# Fitting an antibody Fv to a bacterial redoxin

The site considered here, on a redoxin from Pseudomonadota, mixes nonpolar groups, including a tryptophan and two phenylalanines, with charged arginines and aspartates. Covering nonpolar surface is generally favorable, but stripping water from a charge is costly unless another partner takes its place. A binder has to balance the two.

Target sequence: MADFHGRVILLNLWATWCPPRREEMPSLDRLNAKRGGPDFEVVALSIDRDPDLVKPFYQDFGIRTLKHYVDPTTKVSDTLRAPGVPTTLLIDQEGREIGRAMEPAAWDGPQVEALIDGALLYPSVRDSK

Starting antibody Fv: VH: QVQLVQSGAEVKKPGSSVKVSCKASGYTFDDDAISWVRQAPGQGLEYLGIILLEENFINYNEKFKGRVTITADKSTSTAYMELSSLRSEDTAVYYCARAPLDPEIYVFQIDVWGQGTMVTVSS VL: DVVMTQSPLSLPVTLGQPASISCRSSQSLLYIKGHHLLYWFQQRPGQSPRRLIYKASNRDSGVPDRFSGSGSGTDFTLKISRVEAEDVGVYYCMQSMEWPYTFGQGTKLEIK

Backbone model:
């Protein structure tokens, strides 16, 4: 997570074989297309044991903006104490978890955008020093 | 030859538990998922759950919430299904089935079934 | 859950004649790359199920060519071009589009 300091991150732990992927992944891609930039990114982190499944999946489901992030040994997932997939975390500019969902959602809706706006508007207290 | 050999028939009382084993041979056990499906008398087939061995992921049918536990022992190439708090309506033949991933469509699909294990629940 | 509805539930057929079994799903089974996530299994008397057809139309290895699957969207058909005595049993369709995966009620094929 140190690689994302300075950004609000919506981190989604997923796999190509996870049943909710059909709607959830395109909604994450749409959110990233709309809101992604220097201050925010959707990070879709695959736990597939074969990481070579992710790029074909992106092509097959029309994923255009999400980057290719993989965790085939589940080291990152274990560090975040994620119980499985799907798991989605909202992470502040300092790398702190500020929210977590363990169920699929439609991520490109106004409720999610409001959460992102809130995180961007009120940076960590340490940043204000 | 891909084979799934299940443990023998069981007769159980209501409120007890049953653990059915499924020993796989003829393929690399860790590569494919194992599904559990049951067939009650006069009823069709009903999915209980699936275990993805390489991925360490288990999905359960919510209908059986909290009563089904699926495990595996990779060293013996054996999968297990345990059903607790047995009721008379749990009387059924319980099947394990191999479910390889189709990488073209990213879906686990049953291809080979075990011989089935009859579980009878009676007072 | 996706509901799978088979018809007929009982199918008496004369030896050597064709048989046709219908399966309808409560939602489309069309997935990526034009594949439909629909499967057919045969269960002969006293035996475990055997896969006949995967992805709606692909015959499994060792399945006689008198068996064929077709259909799209929500409507699927298993056909047997000439019924043989060994074809007696119950036939199930199954979907793998949504968890939990679900089966049709079964169609019992009998020789009349």

Antibody residues carry H: or L: for the heavy or light chain, target residues have no prefix, and numbering runs sequentially along each chain. Each round is compared with the baseline, the best design so far. All structures and effects are computed predictions about the interface, not measurements.

Round 1. H:Y106I replaces a tyrosine in CDR-H3 with a smaller, branched side chain. The starting design cannot be placed reliably on the target, so the tyrosine's partners are unknown. The predicted effect is negative, and the mutation is dropped. The mutant's placement is also uncertain, but the ring or its hydroxyl may supply something isoleucine lacks.

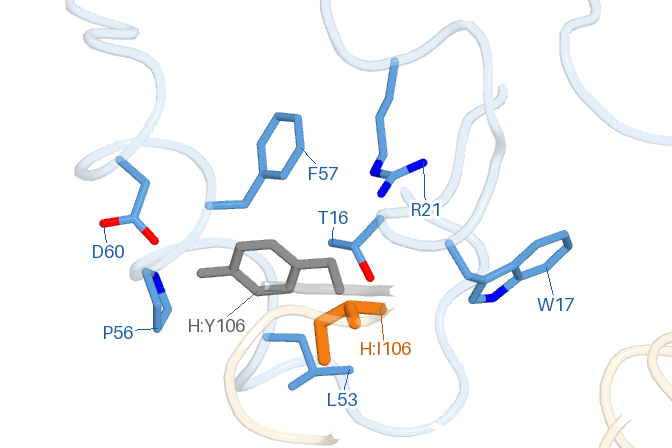
H:Y106I is shown with the old side chain gray, the new one orange, and target residues, including W17, F57 and D60, blue. Only one of the repeated predictions is pictured each time, with dashes for its possible hydrogen bonds; the discussion ignores those that don't recur across predictions.

Round 2. L:Y31D exchanges a CDR-L1 tyrosine, whose contacts are likewise unknown, for a short acid. The predicted effect is negative, so tyrosine stays. No dependable pose emerges, though lost aromatic surface is a plausible cause.

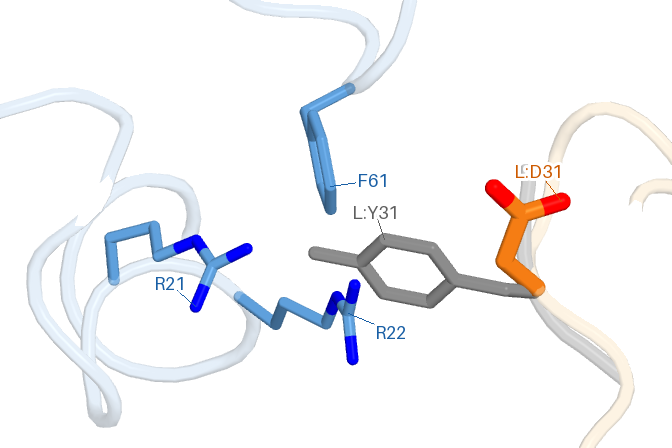
L:Y31D is shown with R21, R22 and F61.

Round 3. L:I32Q makes the next CDR-L1 residue, also without assigned partners, polar. This too has a negative predicted effect and is discarded. The position may prefer a nonpolar side chain, but the model is too uncertain to show why.

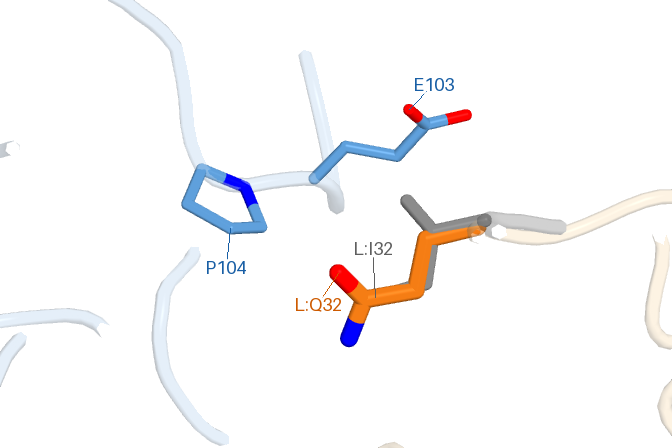
L:I32Q appears near E103 and P104, with the old binder laid onto the new pose.

Round 4. H:Y106M tries a flexible, nonpolar chain in place of the CDR-H3 tyrosine. The predicted effect is negative, and the baseline stands. Contacts remain unresolved, but flexibility seems no substitute for the ring.

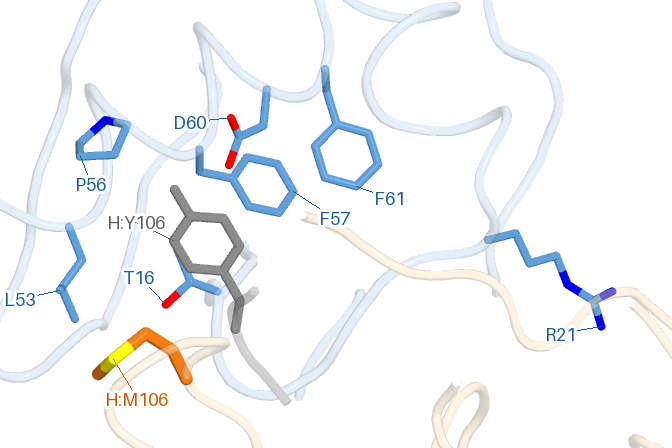
H:Y106M is shown among target residues including F57, D60 and F61.

Round 5. H:Y106R gives the same position a positive charge and several hydrogen bond donors. Again the predicted effect is negative, with no reliable pose. Tyrosine is retained, and its advantage over three different replacements suggests that its shape or hydroxyl matters.

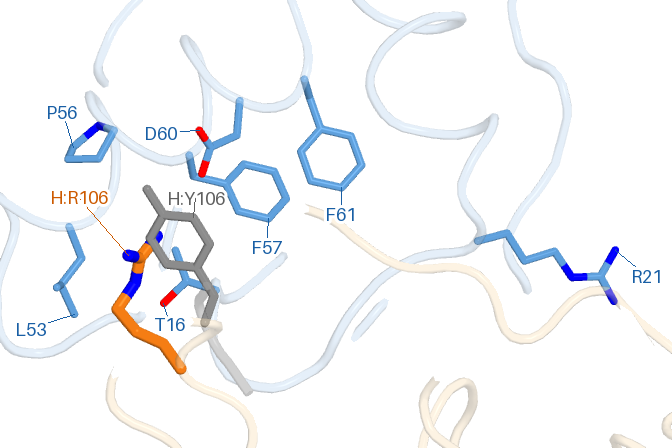
H:Y106R is shown with target residues including R21, F57 and D60.

Round 6. H:L101M/H:Y106T changes two CDR-H3 residues of undetermined contact, leucine to methionine and tyrosine to the small, polar threonine. The pair has a negative predicted effect and is set aside. The pose stays uncertain, and although losing tyrosine could account for the result, the two mutations cannot be separated.

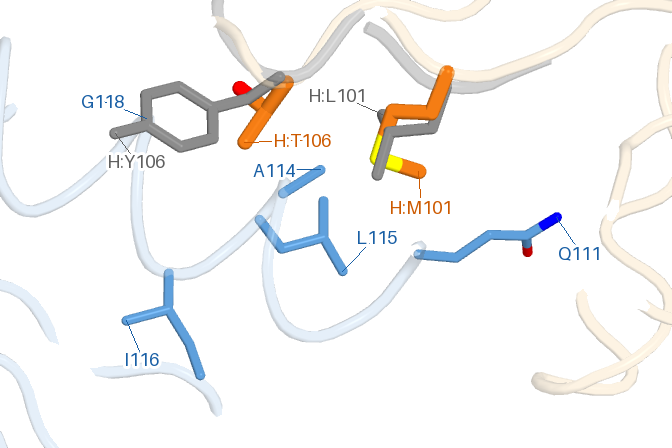
H:L101M/H:Y106T appears near Q111, L115 and I116, with the old binder laid onto the new pose.

Round 7. H:V107I/L:G34D enlarges a CDR-H3 valine and replaces a CDR-L1 glycine with an acid. Neither original residue has known partners. The predicted effect is neutral, and neither mutation is kept. There is still no trustworthy interface to interpret.

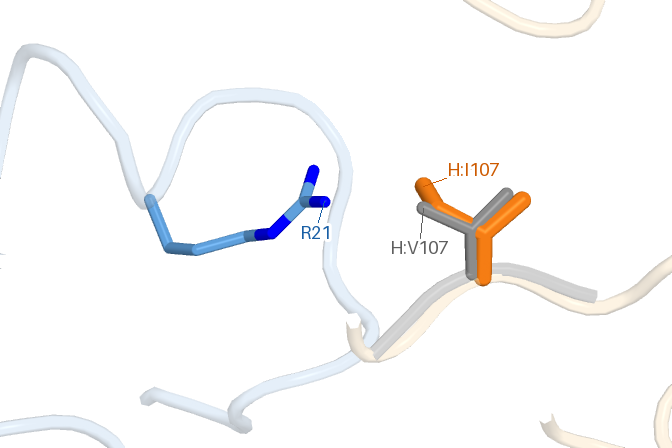
H:V107I is shown beside R21.

Round 8. H:F57Y/L:Y31F adds a hydroxyl to a CDR-H2 ring and removes one from a CDR-L1 ring, neither yet reliably located on the target. The predicted effect is positive, and both mutations enter the baseline. A credible pose now appears, with H:Y57 against W17 and V85, and L:F31 against R22 and F61. Aromatic rings plausibly suit these broad side chains, but neither mutation can be credited alone.

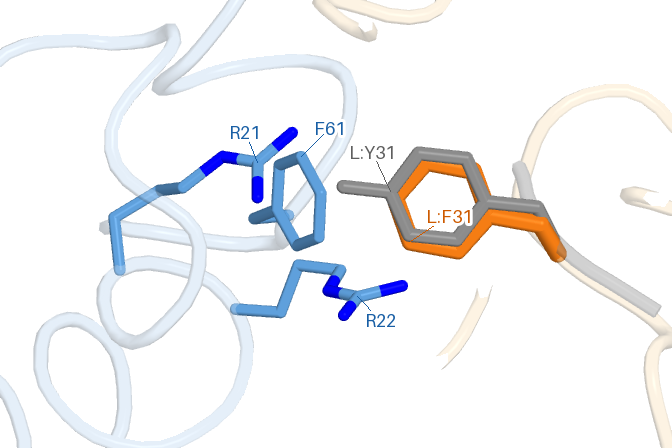
L:Y31F is shown with R21, R22 and F61.

Round 9. H:V107Q replaces a CDR-H3 valine that only grazes R21. The predicted effect is positive, and glutamine is carried forward. It makes just a glancing contact with R22, so the contacts do not explain the gain. An amide may simply sit more comfortably near two arginines.

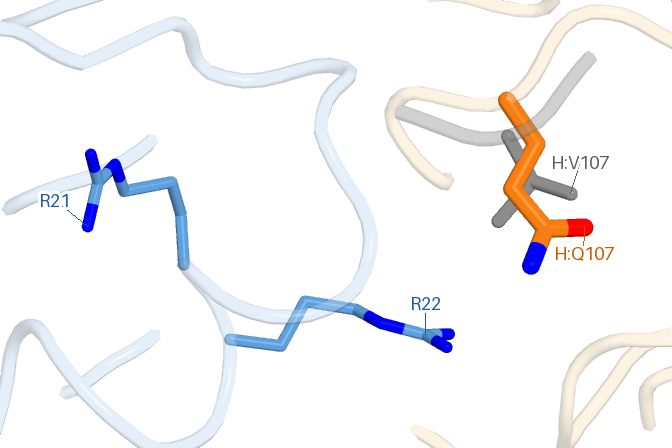
H:V107Q is shown beside R21 and R22.

Round 10. H:P103S swaps a CDR-H3 proline, in faint contact with L53, for serine. The prediction is essentially unchanged, and proline stays. Serine brushes L53 just as lightly, and the result suggests that proline's rigidity is dispensable here.

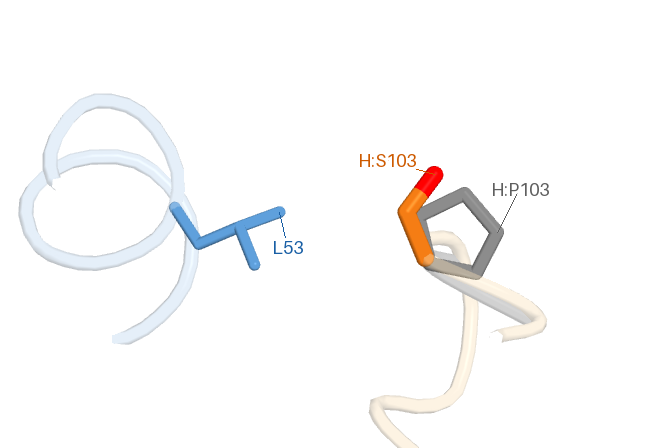
H:P103S is shown next to target L53.

Round 11. H:L53P alters a CDR-H2 leucine that has no consistent contact with the target. The predicted effect is positive, so proline joins the baseline. It has no steady partner either. Any benefit is probably indirect, perhaps from restricting the backbone of a loop whose other residues meet the target.

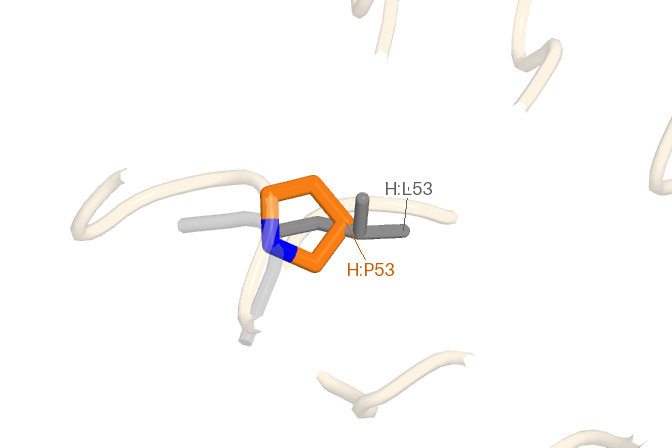
H:L53P is shown with no target residue close enough to draw.

Round 12. H:P103K puts a long, positively charged side chain in place of the proline that skims target L53. With a positive predicted effect, this design becomes the baseline. Lysine forms a salt bridge with D50 and lies against L53. Since serine made no difference, the gain likely comes from lysine's reach and charge rather than from removing proline.

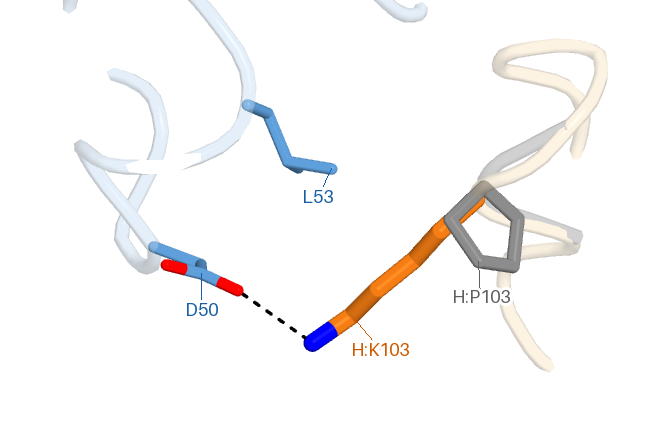
H:P103K is shown with target D50 and L53.

Round 13. H:E55Y/L:F31Y replaces a CDR-H2 glutamate resting on W17 and restores the hydroxyl to the ring that meets R22 and F61. The predicted effect is neutral, and the pair is not adopted. H:Y55 contacts W17 and I47 and hydrogen bonds to W17 and the R49 backbone, while H:E54 gains a salt bridge to R49. L:Y31 stays against R22 and adds a hydrogen bond to it, but loses F61. The new polar bonds may only repay the cost of displacing water.

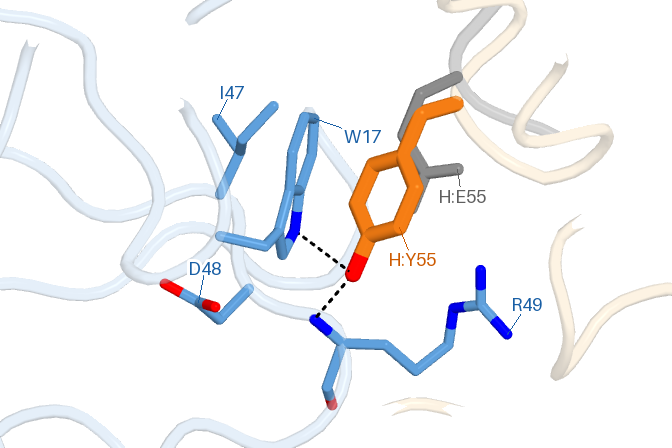
H:E55Y is shown with W17, I47, D48 and R49.

Round 14. H:E55Y alone replaces the same glutamate on W17. The predicted effect is again neutral, and glutamate remains. Tyrosine repeats its contacts and also leans on R49. H:E54 again gains its salt bridge, but H:D30 and H:D31 lose their bonds to R49, so the arginine appears to trade partners. Comparison with round 13 also suggests that the hydroxyl at L:31 matters little in this setting.

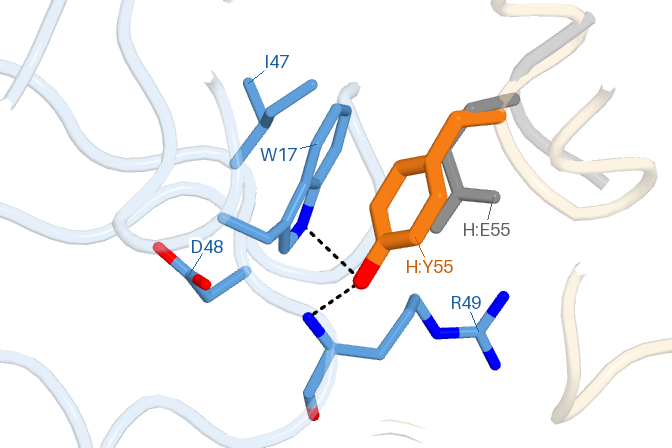
The single mutation H:E55Y is shown with W17, I47, D48 and R49.

Round 15. H:Y57F removes the hydroxyl from the CDR-H2 ring that now touches W17 and C18. The prediction hardly moves, and the baseline keeps tyrosine. Phenylalanine loses C18 but still covers W17, which suggests that ring packing matters more than the hydroxyl.

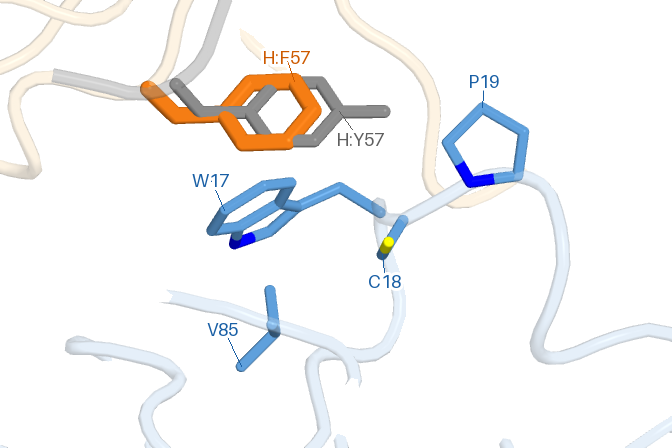
H:Y57F is shown with W17, C18, P19 and V85.

Round 16. H:E54Y substitutes a ring for the CDR-H2 glutamate lying along R49. The predicted effect is neutral, leaving the baseline as it is. Tyrosine lies along R49 too, so this contact apparently does not need a negative charge.

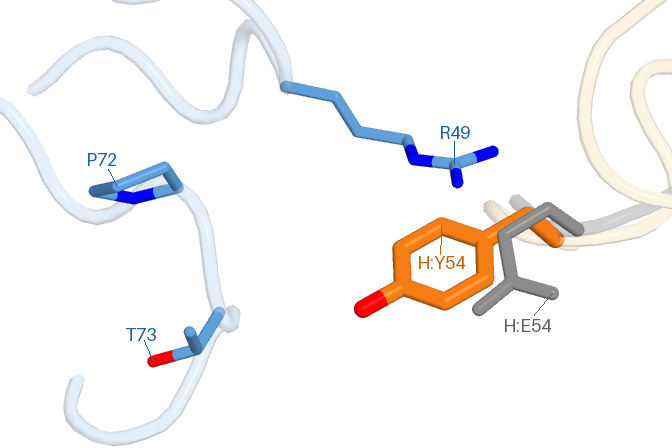
H:E54Y is shown with R49, P72 and T73.

Round 17. H:L52Y/H:K103M enlarges a CDR-H2 leucine that contacts W17 and replaces the lysine that engages D50 and L53. The predicted effect is strongly negative, and both mutations are rejected. H:Y52 still meets W17 and H:M103 still meets L53, but the D50 salt bridge disappears, as does the hydrogen bond from the H:D30 backbone to R49. Lost charge pairing, crowding near W17, or both could be responsible.

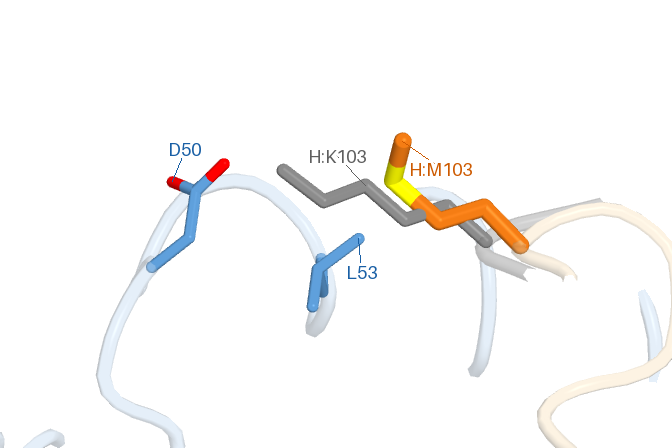
H:K103M is shown with target D50 and L53.

The best design is the baseline from round 12, carrying H:L53P/H:F57Y/H:P103K/H:V107Q/L:Y31F. Its predicted improvement over the start is large, although its interface is modelled with only moderate confidence.

Final antibody Fv: VH: QVQLVQSGAEVKKPGSSVKVSCKASGYTFDDDAISWVRQAPGQGLEYLGIILPEENYINYNEKFKGRVTITADKSTSTAYMELSSLRSEDTAVYYCARAPLDKEIYQFQIDVWGQGTMVTVSS VL: DVVMTQSPLSLPVTLGQPASISCRSSQSLLFIKGHHLLYWFQQRPGQSPRRLIYKASNRDSGVPDRFSGSGSGTDFTLKISRVEAEDVGVYYCMQSMEWPYTFGQGTKLEIK

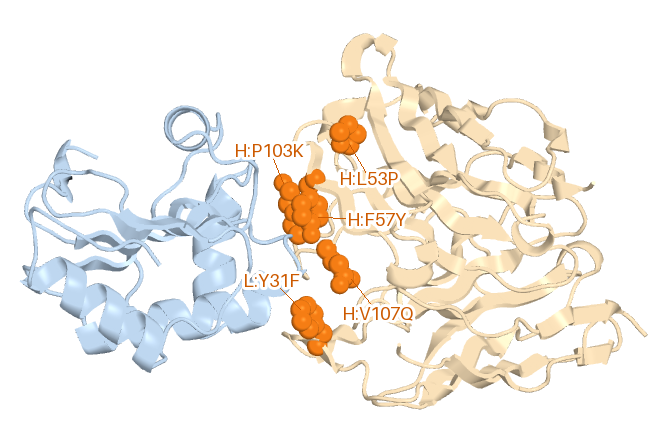
The final complex is shown with the target pale blue, the binder pale orange, and side chains that differ from the start as orange spheres.

For this target, the predictions favor nonpolar cover over two aromatic patches. W17 is met by H:L52, H:Y57 and H:F108, along with H:E55, and either tyrosine or phenylalanine serves at H:57. At the helix bearing F57 and F61, they favor tyrosine at H:106, which contacts both rings, T16 and D60, and hydrogen bonds to D60 and the backbone of P56 and F57. An aromatic residue at L:31 and isoleucine at L:32 complete that side.

Around these patches, the predictions favor complementary charges: lysine at H:103 for D50, with L:K33 pairing with D60 and H:D31 with R49. The backbones of H:D30, H:Y106 and L:M97 add hydrogen bonds to R49, R21 and R22, respectively. Proline at H:53 and glutamine at H:107 are preferred despite little or no direct contact.

The changes to avoid are nonaromatic replacements at H:106, aspartate at L:31, glutamine at L:32, and a bulkier H:52 combined with an uncharged H:103. Extra rings at H:54 or H:55 bring no predicted gain, even where they add contacts.